Side-chain substitutions in a minibinder against a DhaL domain-containing protein

Our target is a DhaL domain-containing protein from Pseudomonadota, or possibly one domain of it: MHDADGVQAAARTLNAESVRRAARVAQDVFSGPLEQTLNEADGRLGDGDTGVTLRRVFARVHAAAQETGGDLGELLGACGRAAAGATGSSLGTLCAVAMLQAGKACSGRTDLPWRDLGGLLQSLVPPLLERGQTQLGDKTVLDMLHAVAQAIANLDEPAAQARAAHAAARQTLDAFRGRPCRIGRARMFGERSVGMDDPGMLALAGLIAALDA

We start from this 67-residue minibinder: MSEREEMNRRRAKGALDHVIIAIIMIKRAAEKIEKYIEEGDPEDRDEGKMLLGEAEELLENAVDLLQ

Backbone model:
């Protein structure tokens, strides 16, 4: 199989190069037009800086991914540290903790079968909900992560996973757009948050769309 | 290096990751508590408390990894 972006063909397993490629895609997407989209979505309910924050976070994550050798645990741990150091925002911290947890799960491994990615992502959701004192249904990025993890759970090929994740992300945005936000500063808007997308969900959906490209 | 020594070093690297992230959360918690002292928004106090709880859990995991 030849490469899809003028680089190399997708690996048979998720490995360090898979992580580095995803980090590069994230840097590109969050430094592009998505930044303004996220700032505008955040500005309706919050401080208006979600896009700027994630651009900085994923520039640092990309640099760490390029510079770090070792197993997947060491690589993801370094990415988590870079994310945490880049920002004090709640979303950036969530990214850091998620990468740390994924790194712990992959400690000692040089690769992960693609079929195990869904289970890995599913395993992150309960501890992240607990740390954030949130639940599924609260209209957070964790609702999106959960839906994506379920959509890819029985797939073992990365292109099929990207397509299923992309479809699940769109469906999840649509499903939650009509619901009020129940946590964070946006909960003070109550019914006024109906019809608005959550900036964290938009961010993850944008990244997933870029990975499907 | 023995397999046990390699495992211990890998666990220590994981512990270090937990400590570094916990330090960042503690710093954020201090900033939120300071803002609450200055401005009185109970959400800042609640967020500061939550960040301290997260840091505590991370530090407990770090200790476990060093055993």

Every structure and outcome we discuss is a computed prediction, with no measured affinity behind it.

We begin by changing the binder's isoleucine 20 to tyrosine. By the model's reckoning, this mutant binds more weakly than the starting design. The first helix gains a bulky aromatic ring, but neither version can be placed reliably on the target, so we have no contacts to explain the result.

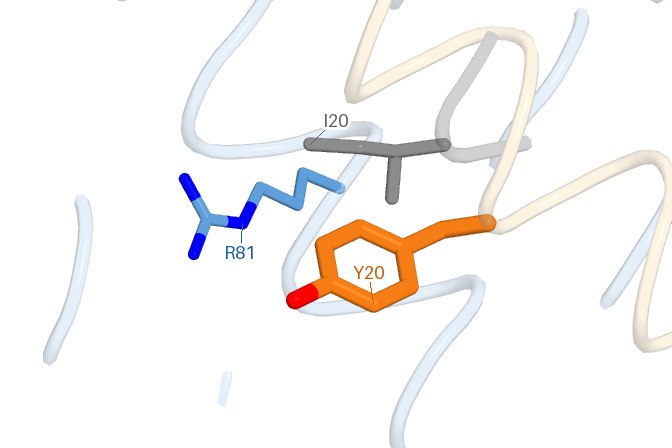
Isoleucine 20 to tyrosine, with the old side chain in gray, the new one in orange and the target's Arg81 in blue. In every panel, a dashed line is a polar contact in that particular model; the description keeps to bonds found in a majority of the models.

Introduced together into the starting design, aspartate 17 to phenylalanine and methionine 50 to serine produce a predicted loss in binding. The first helix trades a charge for a ring, and the second trades a long nonpolar side chain for a small polar one. The binding geometry remains uncertain, and we cannot blame either substitution alone.

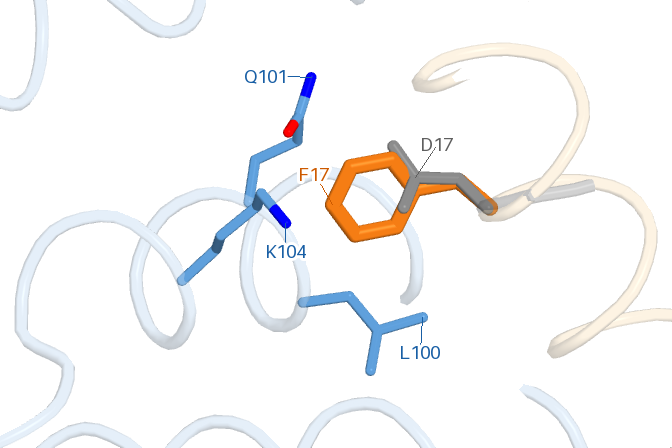
Aspartate 17 to phenylalanine near target Leu100, Gln101 and Lys104, with the old binder laid onto the new pose.

For arginine 28 to alanine with glutamate 47 to serine, the summary is a predicted setback. Each helix gives up a charged side chain, but without a trustworthy complex we cannot say what either was touching.

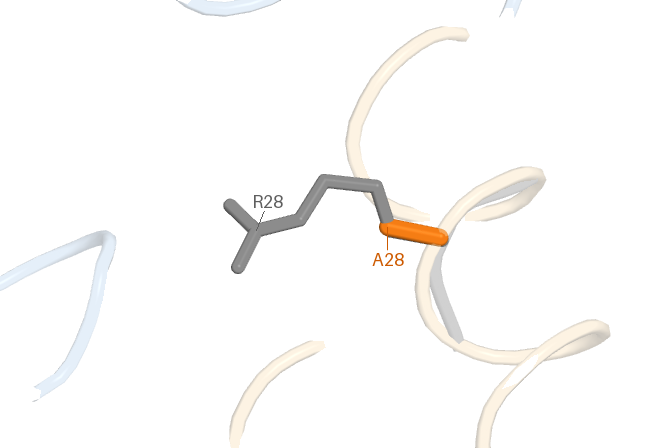
Arginine 28 to alanine, with the old binder laid onto the new pose and no target residue near enough to draw.

Now take isoleucine 24 to methionine. The model makes this mutant a weaker binder than the starting design. A branched side chain on the first helix becomes a flexible one, though the placement is again too doubtful to tell us why that matters.

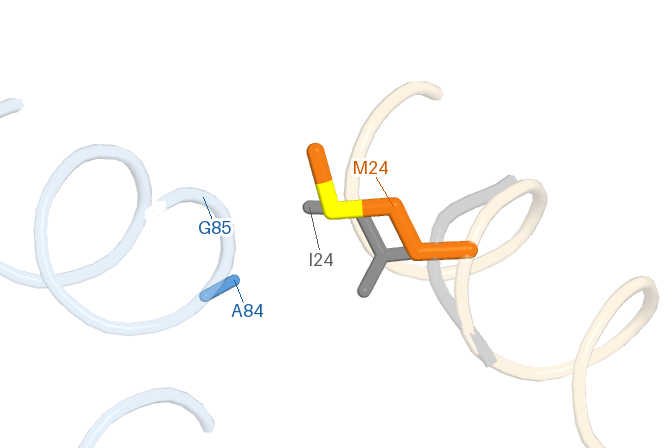
Isoleucine 24 to methionine beside target Ala84 and Gly85.

Put into the starting design, arginine 28 to threonine produces a computed loss in binding. A long, positive side chain becomes short and neutral, and there is still no dependable interface to interpret.

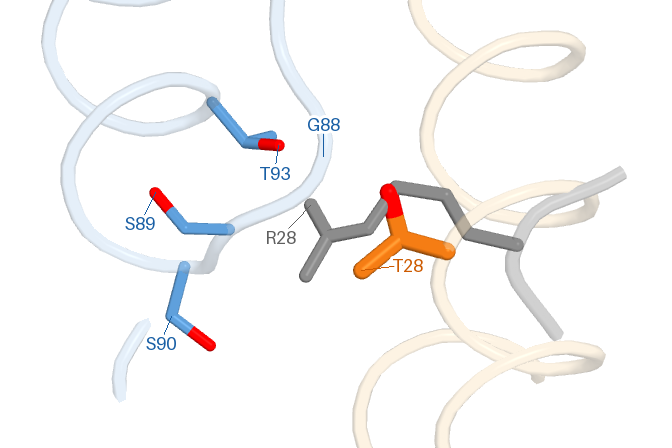
Arginine 28 to threonine with target Gly88, Ser89, Ser90 and Thr93.

For glutamate 54 to phenylalanine, the summary is a large predicted improvement. The binder now has a well-defined position on the target. From the second helix, Phe54 nestles against the target's Thr93, Val97, Leu128, Arg131 and Gly132. Much of that patch is nonpolar, so it plausibly welcomes an aromatic ring, whereas a carboxylate would pay dearly for shedding its water there. This becomes the best design so far.

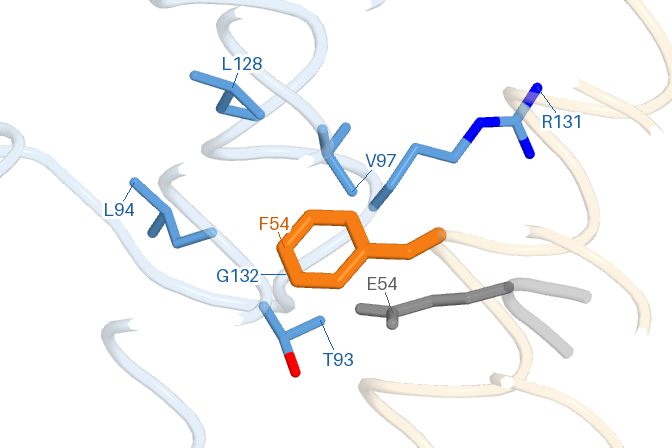
Glutamate 54 to phenylalanine among target Thr93, Leu94, Val97, Leu128, Arg131 and Gly132.

Next comes isoleucine 21 to valine. By the model's reckoning, this mutant binds more strongly than the best design so far. Valine, one carbon smaller, touches the same target residues: Arg81, Ala84 and Leu100. Nearby, binder Asp17 now meets target Gly77 and binder Ile20 meets target Arg81, while the second helix loses some contacts, including the salt bridge from Asp46 to target Arg187. Perhaps the smaller side chain lets the first helix settle closer. We carry Val21 forward.

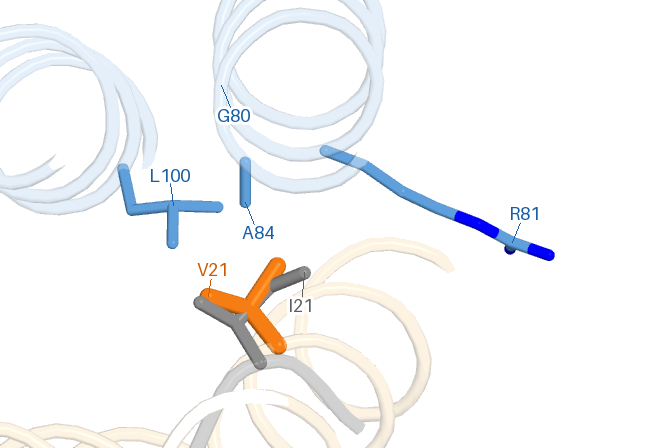
Isoleucine 21 to valine with target Gly80, Arg81, Ala84 and Leu100.

Introduced into the best design so far, leucine 58 to phenylalanine produces a predicted loss in binding. Leucine, on the second helix, rests against target Leu100, and the ring reaches Val97 as well. Binder Asn61 gains a hydrogen bond to target Lys104, while binder His18 loses its bond to the backbone of Leu100. The ring may be too bulky here, even though it touches more of the target. We keep leucine.

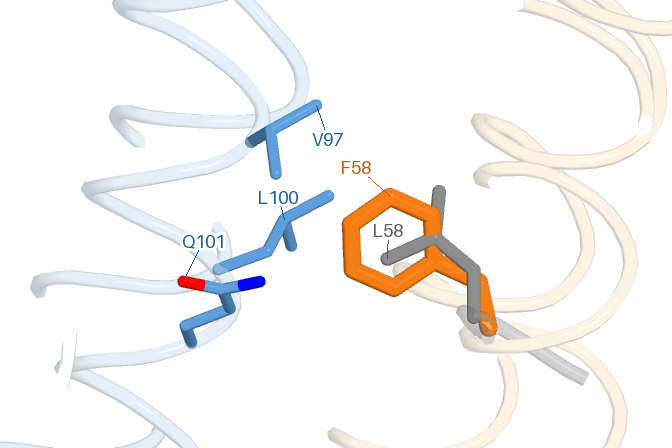
Leucine 58 to phenylalanine beside target Val97, Leu100 and Gln101.

Glutamate 57 to tyrosine with leucine 65 to valine comes out as a neutral change in the prediction. Tyr57 gives up glutamate's salt bridge to target Arg131, keeps the hydrogen bond to Gln101 and adds packing against Val97 and Pro127. Near the end of the second helix, Val65 touches target Lys104 as leucine did. Gains and losses may cancel, and neither substitution is kept.

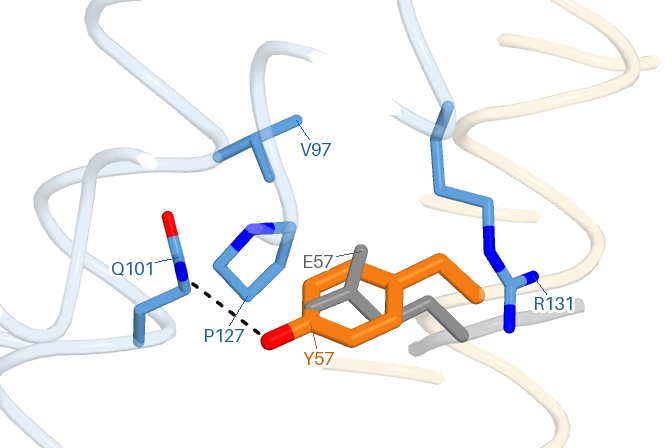
Glutamate 57 to tyrosine with target Val97, Gln101, Pro127 and Arg131.

Consider arginine 28 to serine. The model rates this mutant as good a binder as the best design so far. Arginine hydrogen-bonds to the target backbone at Ala84 and Thr87 and lies against Gly88, while serine makes no lasting contact. Compensation may come from binder Ile24 meeting target Ala84, and from binder Asp46 regaining its bridge to Arg187. Arg28 stays, though it appears dispensable in this background.

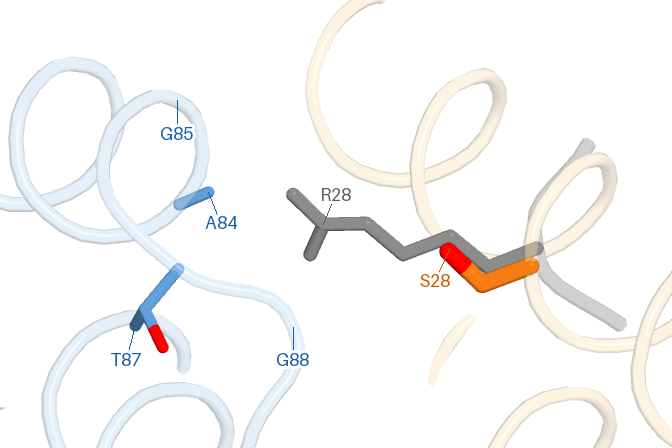
Arginine 28 to serine near target Ala84, Gly85, Thr87 and Gly88.

Added to the best design so far, leucine 51 to tyrosine and glycine 53 to glutamate produce no net change in predicted binding. On the second helix, Leu51 only grazes target Thr93, whereas tyrosine hydrogen-bonds to the backbone of target Gly88. Glu53 replaces glycine's backbone hydrogen bond to target Arg131 with packing and a salt bridge. Such polar contacts compete with water, which may be why they bring no advantage. We keep neither substitution.

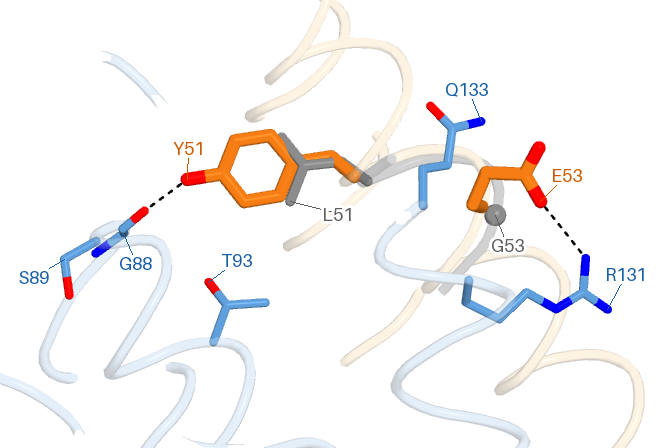
Glycine 53 to glutamate and leucine 51 to tyrosine, with target Gly88, Ser89, Thr93, Arg131 and Gln133.

For glutamate 56 to threonine with leucine 58 to valine, the computed verdict is a neutral change. Thr56 leans on target Arg131 without glutamate's salt bridge, and Val58 touches target Val97 as well as Leu100. The binder's His18 loses its hydrogen bond, just as it did with Phe58, so that loss alone probably does not explain the phenylalanine result. Size seems likelier, although the paired substitution blurs the comparison. The best design so far stands.

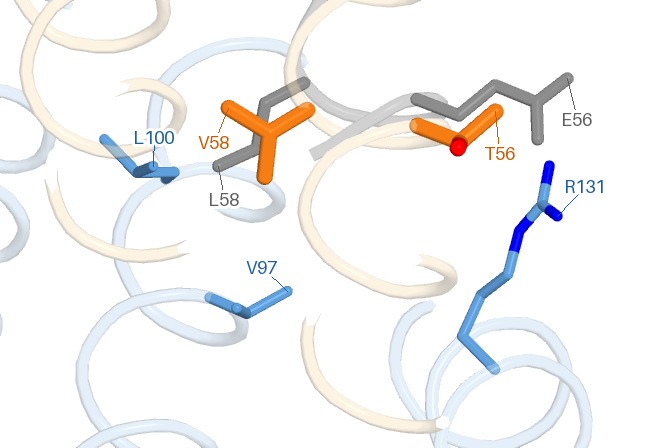
Leucine 58 to valine and glutamate 56 to threonine, with target Val97, Leu100 and Arg131.

Now we have glycine 14 to leucine with glutamate 57 to leucine. By the model's reckoning, this mutant is a stronger binder than the best design so far. On the first helix, Leu14 reaches target Gly73, where glycine had no persistent contact. Leu57 gives up glutamate's hydrogen bond and salt bridge and lies against target Gln101, Pro127 and Arg131. Binder Leu58 also picks up target Val97, and binder Asn61 bonds to target Lys104, though binder Arg10 loses its bridge to target Asp71. Added nonpolar packing may help, as may leucine's greater preference for a helix compared with glycine. We cannot divide the credit, and both substitutions go forward.

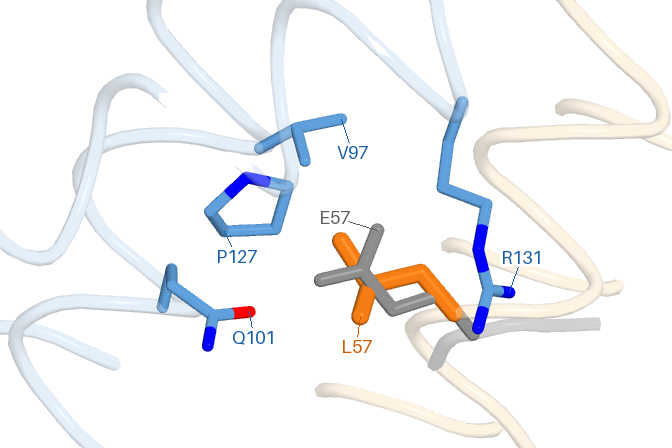
Glutamate 57 to leucine with target Val97, Gln101, Pro127 and Arg131.

Introduced into this new best design, arginine 11 to lysine and aspartate 17 to lysine produce no net change in expected binding. Position 11 only brushes target Ser107 either way. Lys17 keeps contact with target Gly77 and adds Ala78, but loses aspartate's salt bridge to Arg81. The binder's Arg10 and Lys13 also lose their bridges to target Glu74, which suggests that these first-helix charge pairs contribute little on balance. Neither substitution is retained.

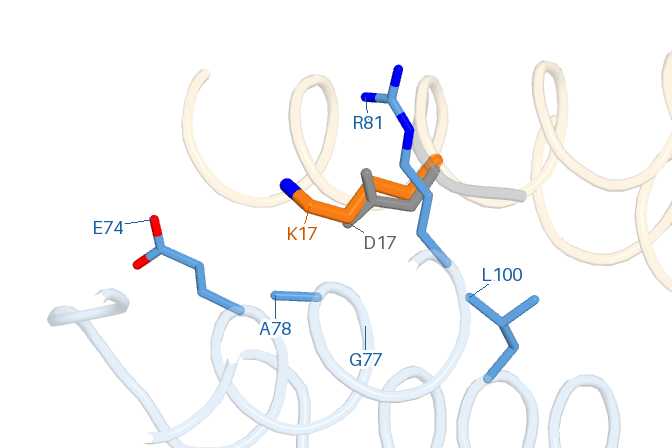
Aspartate 17 to lysine with target Glu74, Gly77, Ala78, Arg81 and Leu100.

For lysine 13 to glutamine with leucine 57 to tyrosine, the summary is a predicted neutral change. Gln13 loses lysine's bridge to target Glu74 and hardly reaches Arg81. Tyr57 keeps leucine's partners, adds target Val97 and hydrogen-bonds to Gln101, while binder Asn61 loses its bonds to Gln101 and Lys104. Tyrosine mutants have now tied with both a Glu57 design and a Leu57 design. That hints that Leu14 mattered in the earlier gain, but each comparison includes a second substitution. We stay with Lys13 and Leu57.

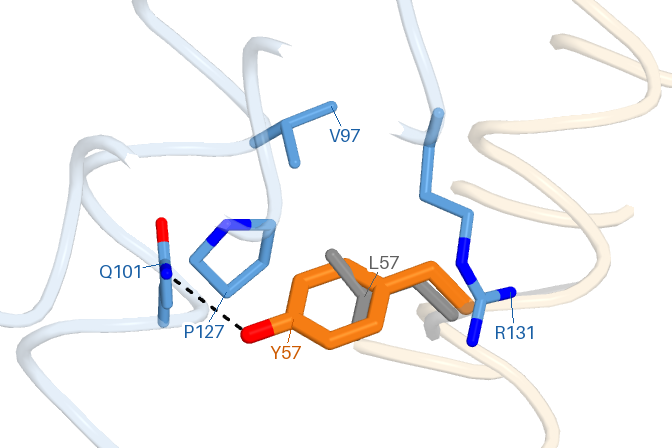
Leucine 57 to tyrosine with target Val97, Gln101, Pro127 and Arg131.

We turn to aspartate 46 to arginine. In the model, this mutant binds as well as the best design so far. On the second helix, a salt bridge to target Arg187 gives way to packing against target Ile183, and binder Lys32 comes close to the similarly charged target Arg185. Since even a charge reversal is tolerated, that bridge seems inessential. Asp46 remains.

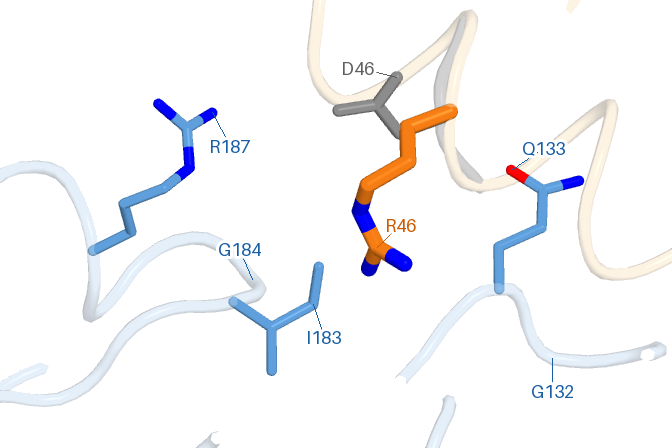
Aspartate 46 to arginine with target Gly132, Gln133, Ile183, Gly184 and Arg187.

Placed in the best design so far, glutamate 56 to serine produces no net change in computed binding. The salt bridge to target Arg131 becomes a hydrogen bond, and binder Leu14 gains contact with target Gly103. As with threonine earlier, a small polar side chain appears sufficient here. The substitution is not carried forward.

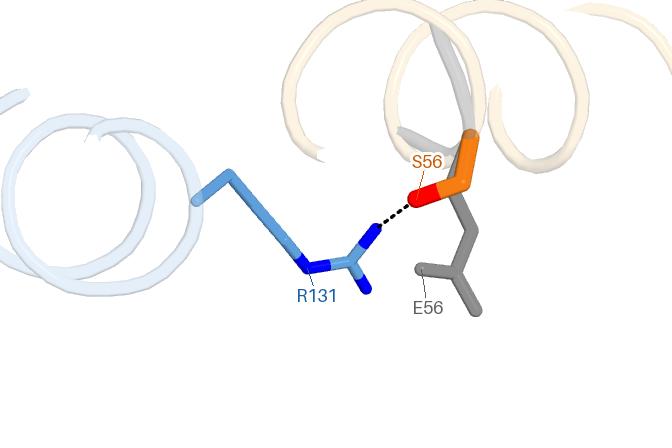
Glutamate 56 to serine beside target Arg131.

For glutamate 47 to methionine, the prediction is a neutral change. Glutamate hydrogen-bonds to target Ser90, whereas methionine lies against Ser89 and Ser90. Elsewhere, binder Arg10 regains its bridge to target Asp71, while binder Glu43 and Glu56 lose theirs to target Arg187 and Arg131, respectively. The exchange appears to be even, and Glu47 stays.

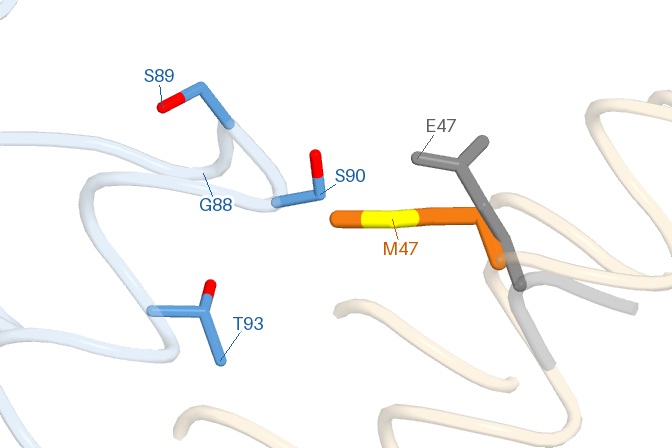
Glutamate 47 to methionine with target Gly88, Ser89, Ser90 and Thr93.

The best design overall combines glutamate 54 to phenylalanine, isoleucine 21 to valine, glycine 14 to leucine and glutamate 57 to leucine. It is predicted to bind far better than the start, through a confidently modelled interface.

Here is its sequence: MSEREEMNRRRAKLALDHVIVAIIMIKRAAEKIEKYIEEGDPEDRDEGKMLLGFAELLLENAVDLLQ

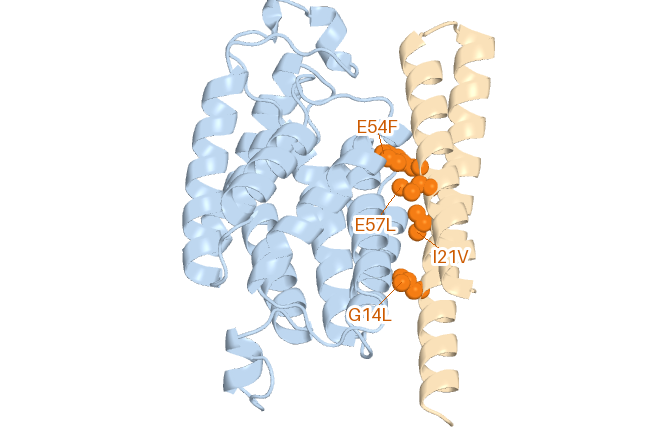
The final complex, with the target in pale blue, the binder in pale orange and the side chains that differ from the start as orange spheres.

So what does this target want from a binder? Above all, the predictions favor a large nonpolar side chain, here phenylalanine, at binder position 54, seated among the target's Thr93, Leu94, Val97, Leu128, Arg131 and Gly132. The binder's Met25, Val21 and Leu58 extend that nonpolar surface across target Val97 and Leu100. Valine is preferred to isoleucine at 21, and a modest aliphatic side chain suits 58. Leucines at 14 and 57 are favored as a pair, with tyrosine apparently tolerated at 57.

Around this core, the binder's polar residues meet the target's Glu74, Arg81, Lys104, Arg131 and Arg187, but the salt bridges tested can be traded with little predicted effect. The predictions argue against glutamate at 54 and phenylalanine at 58. They also disfavor tyrosine at 20, methionine at 24 and threonine at 28, though only in a background with no reliable binding geometry. Overall, they favor well-fitted nonpolar packing over additional polar contacts.